Interviewer: The target is an ASCH domain-containing protein from Rhodobacterales: MATLHLPLKGVYFDQIKSGEKVEEYRLATPFWVKRIEGREYDGIELAKGYPPKGDTSRRITRQWRGYRKTTITHPHFGPDPVEVYAIRVNP

The starting nanobody, numbered sequentially, is: QVQLQESGGGLVQPGGSLRLSCAASGSTSGIALMGWYRQAPGKQRELVAAIARDGDTMYADSVKGRFTISRDNAKNTVYLQMNSLKPEDTAVYYCTAEVFDELRQYWGQGTQVTVSS

Computed backbone of the complex, before any changes:
Amino acid sequence: MATLHLPLKGVYFDQIKSGEKVEEYRLATPFWVKRIEGREYDGIELAKGYPPKGDTSRRITRQWRGYRKTTITHPHFGPDPVEVYAIRVNP
Amino acid sequence: QVQLQESGGGLVQPGGSLRLSCAASGSTSGIALMGWYRQAPGKQRELVAAIARDGDTMYADSVKGRFTISRDNAKNTVYLQMNSLKPEDTAVYYCTAEVFDELRQYWGQGTQVTVSS
């Protein structure tokens, strides 16, 4: 059993820490397919950027509660939908 | 914006080696994943290798044991050491970078690798 590691920009980290943000998105690229599709984890470690090992102030833990695979539109991809994983990071 | 520039492609004999390099420039502080895709004539683009900022790697089965990806985070540069090259490795190799929070992949222009006698 393993922990899923999710590095984040500070604003999104703070939103997850506060409970405001309940899902974290990742593109369904091969890297994320290997790590998410059909997988189960003991938990999630979220990090504010890339803190040094041992820096607990910029890391939080969440229970693995699964994901949904969905499509979104995003300005960077024009009008066509792109496939993403929406990873549950808060109740 | 992130811009990617590949180098190191060329013509090589079967069994030979090449080393590809790709430098990222622009707004590089958010780059979490760098990697290489390739596209052979008449085929779809496929992942070759990827490396996360923390050193975690992923390889296509067809290249495991022959190719090695590495990165220099200070230079925002990724390298692909390609050994024991085969004709089926012939393709245009594209450097990629992902900024996870932007849900965006950046692509280089590509560099040709040709493995032929």

Designer: All structures and outcomes here come from computation, not experiment.

Interviewer: Binder Leu33 in CDR1 touches target Phe31. In CDR3, Glu98 hydrogen-bonds to target Thr29, and Leu103 contacts target Tyr25, Arg26, Leu27 and His74. Will the target be bound less tightly after p.Leu33Trp/p.Glu98Trp/p.Leu103Val?

Designer: Yes, far less tightly, by prediction. No reliable pose emerges. Two tryptophans may crowd the interface, but no substitution can be singled out.

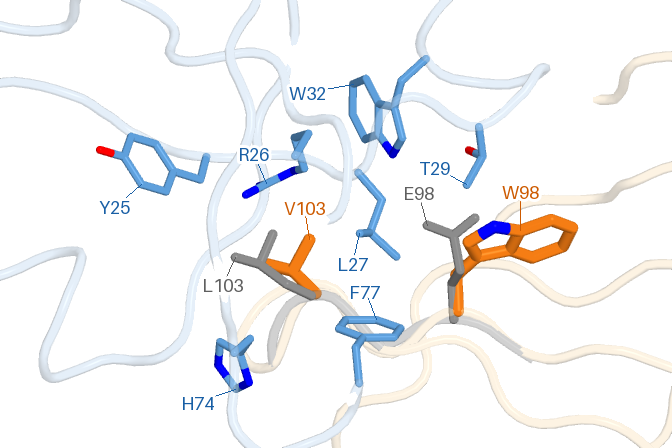
p.Leu103Val/p.Glu98Trp overlaid on the earlier pose near target Leu27 and Thr29, with old side chains gray, new ones orange and target residues blue. Only one of the repeated predictions is pictured each time, with dashes for its possible hydrogen bonds; some don't hold up in repeat predictions, and the text doesn't count them.

Interviewer: Met58 in CDR2 rests against target Pro30, Phe31 and Lys34. What's the binding outcome of p.Met58Leu?

Designer: No meaningful predicted shift. Leucine, similarly hydrophobic, covers the same helical patch. The starting design remains the template.

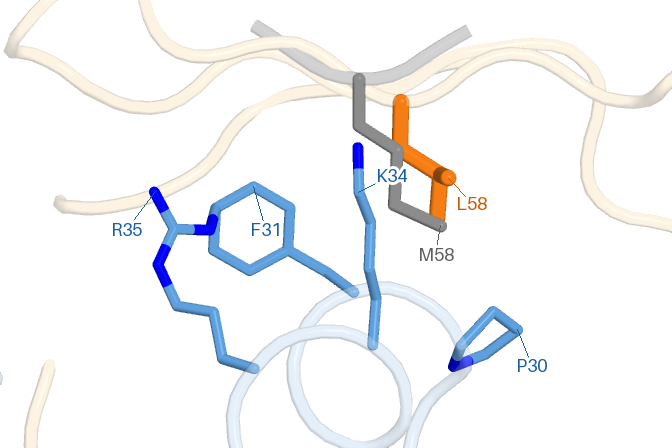
p.Met58Leu beside target Pro30, Phe31 and Lys34.

Interviewer: Glu98 bonds to target Thr29, while Gln105 in CDR3 grazes target Leu27, Thr29 and Phe77. Should p.Glu98Gln/p.Gln105Phe be avoided?

Designer: No, it boosts predicted binding and becomes the template. Gln98 loses the hydrogen bond, but Phe105 lies against target Thr29 and Phe77, its backbone bonding to target His76. The added nonpolar contact may explain the gain.

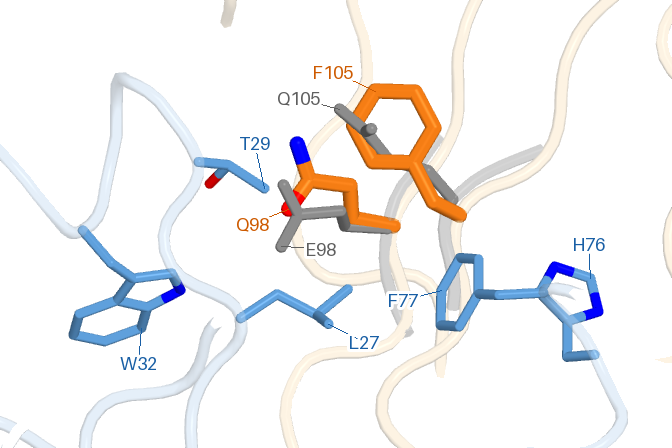
p.Glu98Gln/p.Gln105Phe near target Thr29, His76 and Phe77.

Interviewer: Leu33 sits against target Phe31. Is p.Leu33Gln likely to hurt the interaction?

Designer: Yes, it likely hurts badly, and no credible pose is found. A polar amide seems a poor partner for that aromatic ring.

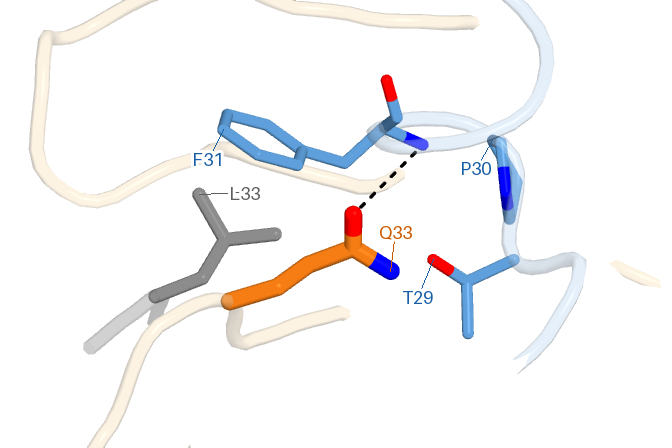
p.Leu33Gln near target Pro30 and Phe31.

Interviewer: Gln98 only brushes target Thr29. Is the p.Gln98Glu mutant worse at binding than the template?

Designer: No, it's predicted to be better, and we keep it. Glu98 lightly touches target Leu27, Thr29 and Trp32, which hardly explains the improvement. This template differs from the start only by Phe105, so that substitution evidently helps on its own.

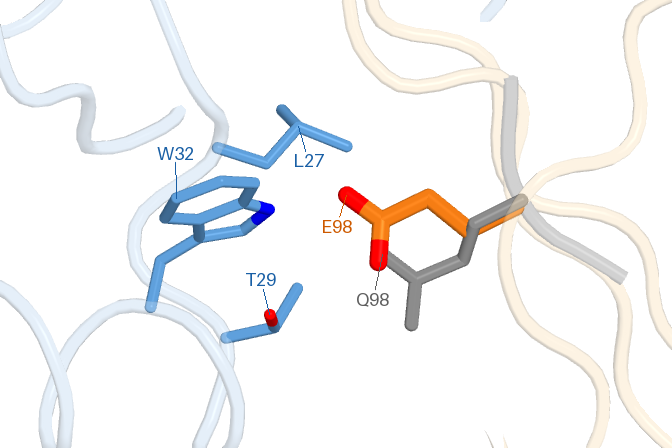
p.Gln98Glu near target Leu27, Thr29 and Trp32.

Interviewer: Leu33 meets target Phe31, and Arg53 in CDR2 meets target Tyr50. Asp101 in CDR3 contacts target Leu8, Lys9 and Tyr12, hydrogen-bonding to the Lys9 backbone. Will binding be weaker after p.Leu33Ile/p.Arg53Tyr/p.Asp101Ala?

Designer: Yes, much weaker in the model. Ile33 and Tyr53 retain their partners, but Ala101 loses the hydrogen bond and target Leu8. Removing that polar anchor is a plausible cause.

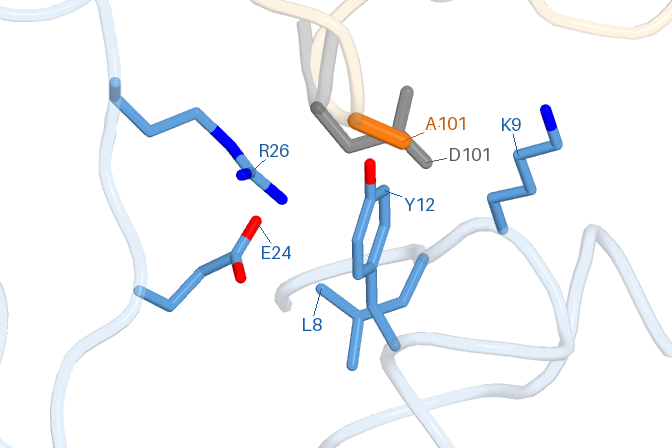
p.Asp101Ala near target Leu8, Lys9 and Tyr12.

Interviewer: Gly30 in CDR1 has no steady contact, while Leu33 and Arg53 touch target Phe31 and Tyr50. What's the outcome of p.Gly30His/p.Leu33Ile/p.Arg53Tyr?

Designer: A predicted reduction. His30 reaches target Lys9, Ile33 adds target Trp32, and Tyr53 keeps its partner. However, binder Asp101 now lies near target Glu24, a possible repulsion, and binder Phe100 leaves target Phe31. The drop is milder than with Ala101, hinting that the aspartate matters.

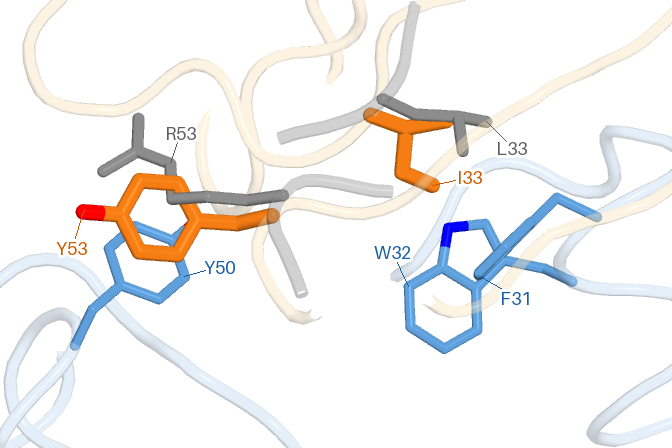
p.Leu33Ile/p.Arg53Tyr beside target Phe31, Trp32 and Tyr50.

Interviewer: Ala32 in CDR1 skims target Tyr50, and Leu33 and Arg53 contact target Phe31 and Tyr50 as before. Should p.Ala32Glu/p.Leu33Ile/p.Arg53Tyr be avoided?

Designer: No, computed binding improves, making this the template. Glu32 touches target Pro7 and forms a salt bridge with target Arg26. Ile33 contacts target Phe31 and Trp32, and Tyr53 stays on target Tyr50. Those two also appeared in both preceding mutants, so the new charge pair is the likeliest contributor.

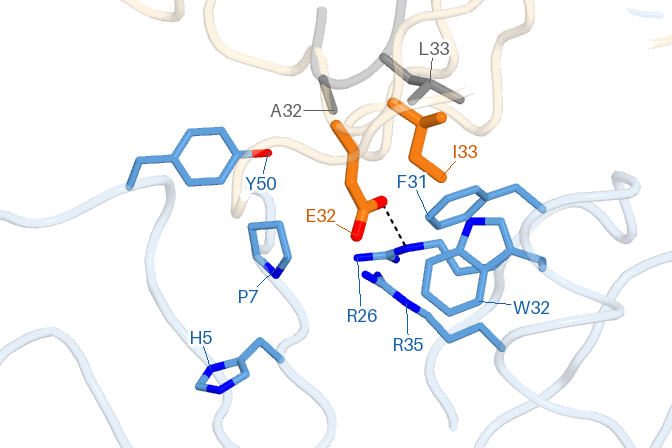
p.Ala32Glu/p.Leu33Ile near target Pro7, Arg26, Phe31 and Trp32.

Interviewer: Glu32 engages target Pro7 and Arg26, and Ala52 in CDR2 touches target Phe31. Could you tell me whether p.Glu32Tyr/p.Ala52Asp is likely to hurt?

Designer: Yes, it likely hurts a lot. Tyr32 contacts target Pro7, Trp32 and Tyr50, and both new residues bond to target Arg35. But the bridge to target Arg26 is gone, and Asp52 puts a charge against target Phe31. Either could outweigh the additions.

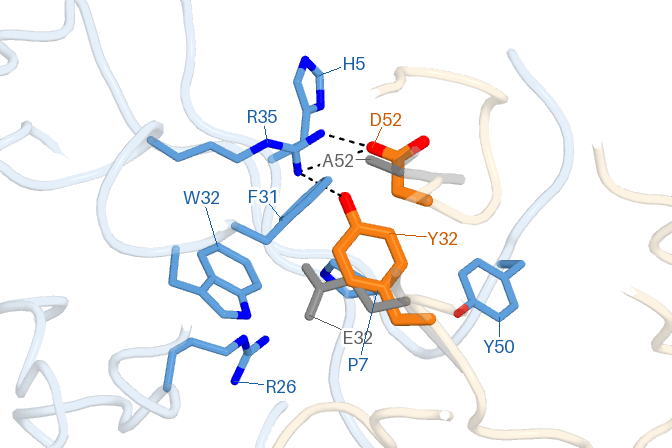
p.Glu32Tyr/p.Ala52Asp near target Arg26, Phe31 and Arg35.

Interviewer: Again Glu32 pairs with target Arg26, while Met58 covers target Pro30, Phe31 and Lys34. Is p.Glu32Tyr/p.Met58Asp worse than the template?

Designer: Yes, worse by prediction. Tyr32 gains aromatic neighbours, and Asp58 trades hydrophobic packing for salt bridges to target Lys34 and Arg35. Both Tyr32 mutants give up the bridge to target Arg26, suggesting its value, though neither isolates it.

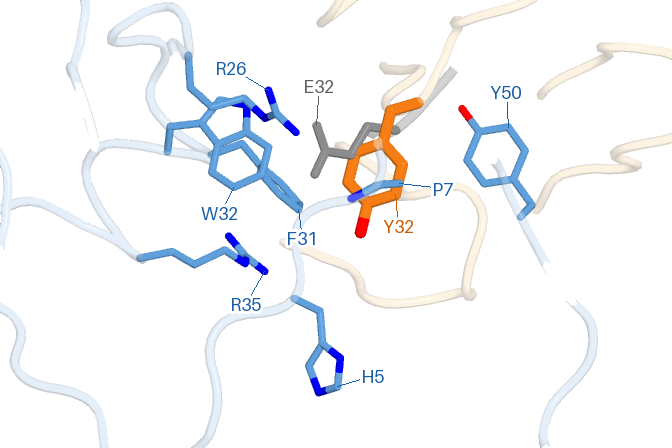
p.Glu32Tyr near target Pro7, Arg26, Trp32 and Tyr50.

Interviewer: Ala52 touches target Phe31, and Arg104 in CDR3 lies against target His76, with a hydrogen bond. Will the target be held less tightly after p.Ala52Gln/p.Arg104Glu?

Designer: Yes, far less tightly, the model says. Both keep their neighbours, but the hydrogen bond disappears and binder Ala50 loses target Phe31. Crowding at 52 or charge reversal at 104 could be responsible.

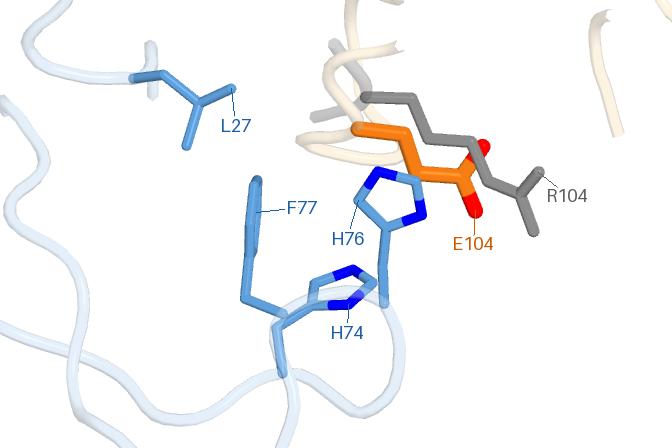
p.Arg104Glu near target His76 and Phe77.

Interviewer: Ala52 and Met58 share target Phe31, Met58 also touches target Pro30 and Lys34, and Phe105 rests on target Thr29. What comes of p.Ala52Gly/p.Met58Leu/p.Phe105Leu?

Designer: A predicted improvement, and we carry all three forward. Gly52 and Leu105 make only faint contact, while Leu58 preserves methionine's packing. New hydrogen bonds join the binder Thr57 backbone to target Lys34, and binder Glu98 to target Trp32. Leu58 alone was neutral earlier, so perhaps the smaller residues let the binder settle closer.

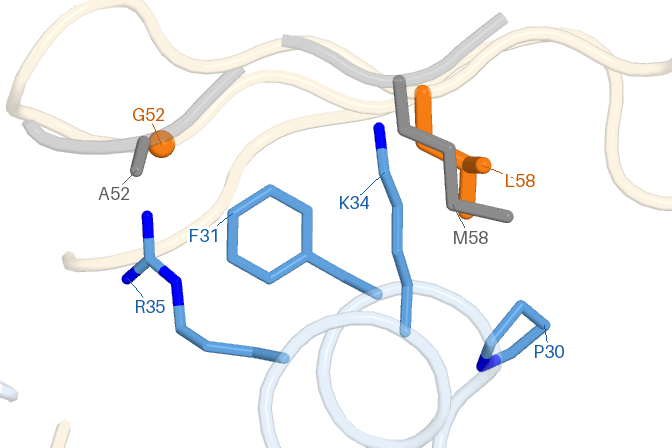
p.Ala52Gly/p.Met58Leu beside target Pro30, Phe31 and Lys34.

Interviewer: Gly52 grazes target Phe31, Tyr53 contacts target Tyr50, and Arg104 now leans on target His76 and Phe77. Should p.Gly52Phe/p.Tyr53Met/p.Arg104Ser be avoided?

Designer: Yes, predicted binding drops sharply. Phe52 and Met53 keep those partners, but Ser104 loses target Phe77, and binder Asp54 loses a salt bridge to target Arg35. Bulk at 52 may displace CDR2, though the other substitutions could share the blame.

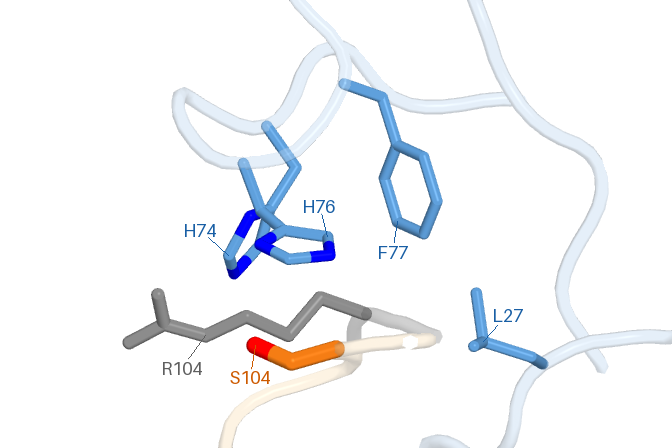
p.Arg104Ser near target His76 and Phe77.

Interviewer: Ile33 and CDR2's Ala50 both touch target Phe31. Is p.Ile33Val/p.Ala50Phe likely to harm the interaction?

Designer: No, it probably stays about the same, so the template stands. Val33 adds target Trp32 and Phe50 adds target Pro30, while binder Glu98 loses target Thr29. The gains and losses may cancel.

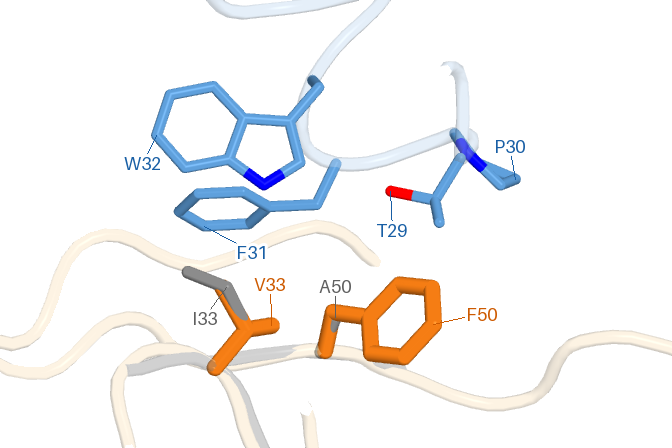
p.Ile33Val/p.Ala50Phe near target Pro30, Phe31 and Trp32.

Interviewer: Phe100 in CDR3 now contacts target Pro7, Leu8, Lys9 and Tyr50. Does p.Phe100Ile bind worse than the template?

Designer: Yes, it's predicted to. Ile100 loses target Lys9 and keeps the rest. A broad, flat ring probably fills this site better than a branched chain.

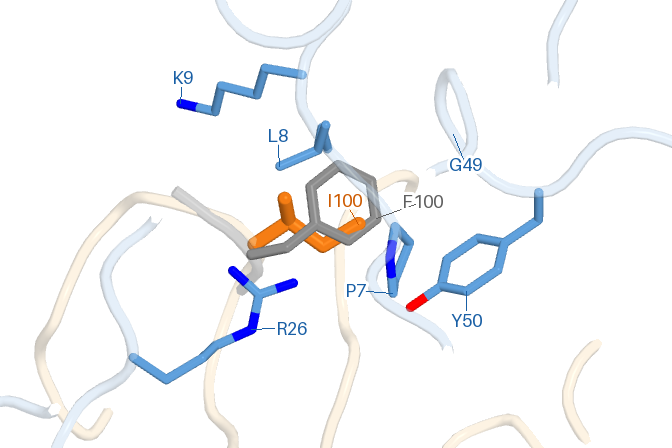
p.Phe100Ile near target Pro7, Leu8, Lys9 and Tyr50.

Interviewer: Tyr53 meets target Tyr50, and Arg104 spans target His76 and Phe77. Will binding be weaker after p.Tyr53Leu/p.Arg104Thr?

Designer: Yes, weaker in the prediction. Leu53 keeps its partner, but Thr104 reaches only target Phe77. Threonine may be too short, though losing the ring at 53 could also matter.

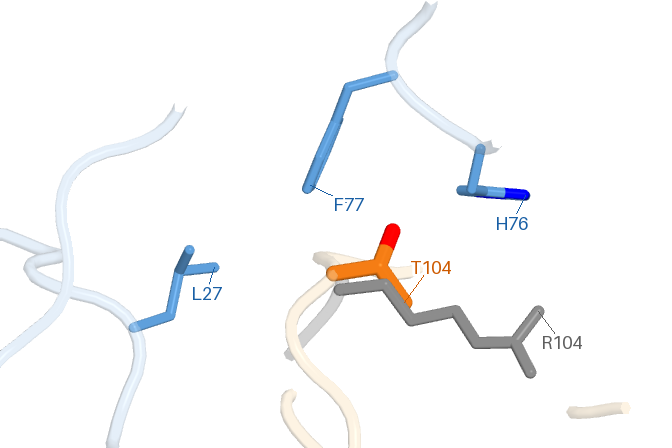
p.Arg104Thr near target His76 and Phe77.

Interviewer: Glu32 bridges to target Arg26 and touches target Pro7 and Trp32. Phe100 covers target Pro7 through Lys9 and Tyr50, and CDR3's Glu102 pairs with target Lys9. What's the outcome of p.Glu32Asp/p.Phe100Arg/p.Glu102Trp?

Designer: A large predicted reduction. Both salt bridges vanish: Asp32 seems too short, and Trp102 turns to target His76 and Phe77. Arg100 keeps only target Pro7 and Leu8, and brings positive charge to an already basic region. Each may contribute.

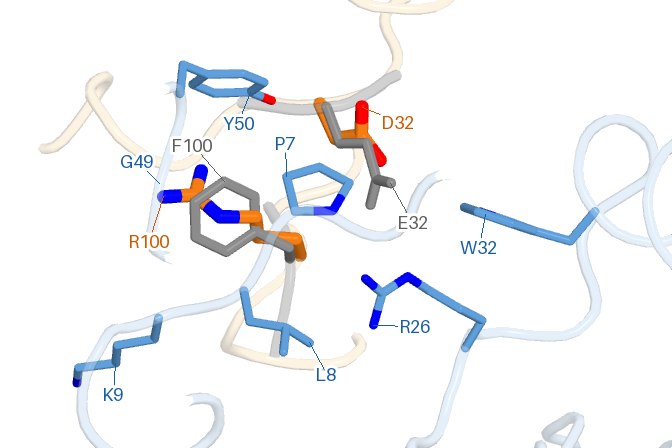
p.Glu32Asp/p.Phe100Arg near target Pro7, Lys9, Arg26 and Tyr50.

Interviewer: Which design comes out best overall?

Designer: The template carrying p.Ala32Glu/p.Leu33Ile/p.Ala52Gly/p.Arg53Tyr/p.Met58Leu/p.Gln105Leu, predicted to bind far better than the start: QVQLQESGGGLVQPGGSLRLSCAASGSTSGIEIMGWYRQAPGKQRELVAAIGYDGDTLYADSVKGRFTISRDNAKNTVYLQMNSLKPEDTAVYYCTAEVFDELRLYWGQGTQVTVSS

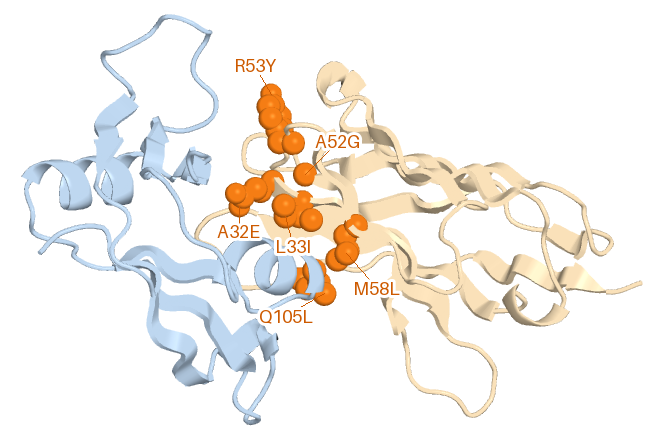
The final complex, with the target pale blue, the binder pale orange and side chains differing from the start as orange spheres.

Interviewer: What does this target want from a binder?

Designer: The predictions favor hydrophobic cover for the helix bearing target Pro30 and Phe31, supplied by binder Ile33, Leu47, Ala50 and Leu58. They favor an aromatic ring at binder position 100, and the best design also places Tyr53 against target Tyr50.

Around that packing, they favor well-placed acids: binder Glu32 for target Arg26, Asp101 for the target Lys9 backbone, Glu102 for that lysine's charge, and Asp54 and Asp56 for target Arg35. Binder Glu98, which bonds to target Thr29 and Trp32, is preferred over glutamine. Position 104 seems to suit a long arginine against target His76 and Phe77, and position 105 a hydrophobic residue.

They disfavor a polar residue at 33 and, less certainly because other substitutions came along, anything larger than alanine at 52 or replacing Glu32, Asp101 or Arg104. New salt bridges alone do not ensure a predicted gain, as the Asp52 and Asp58 mutants show.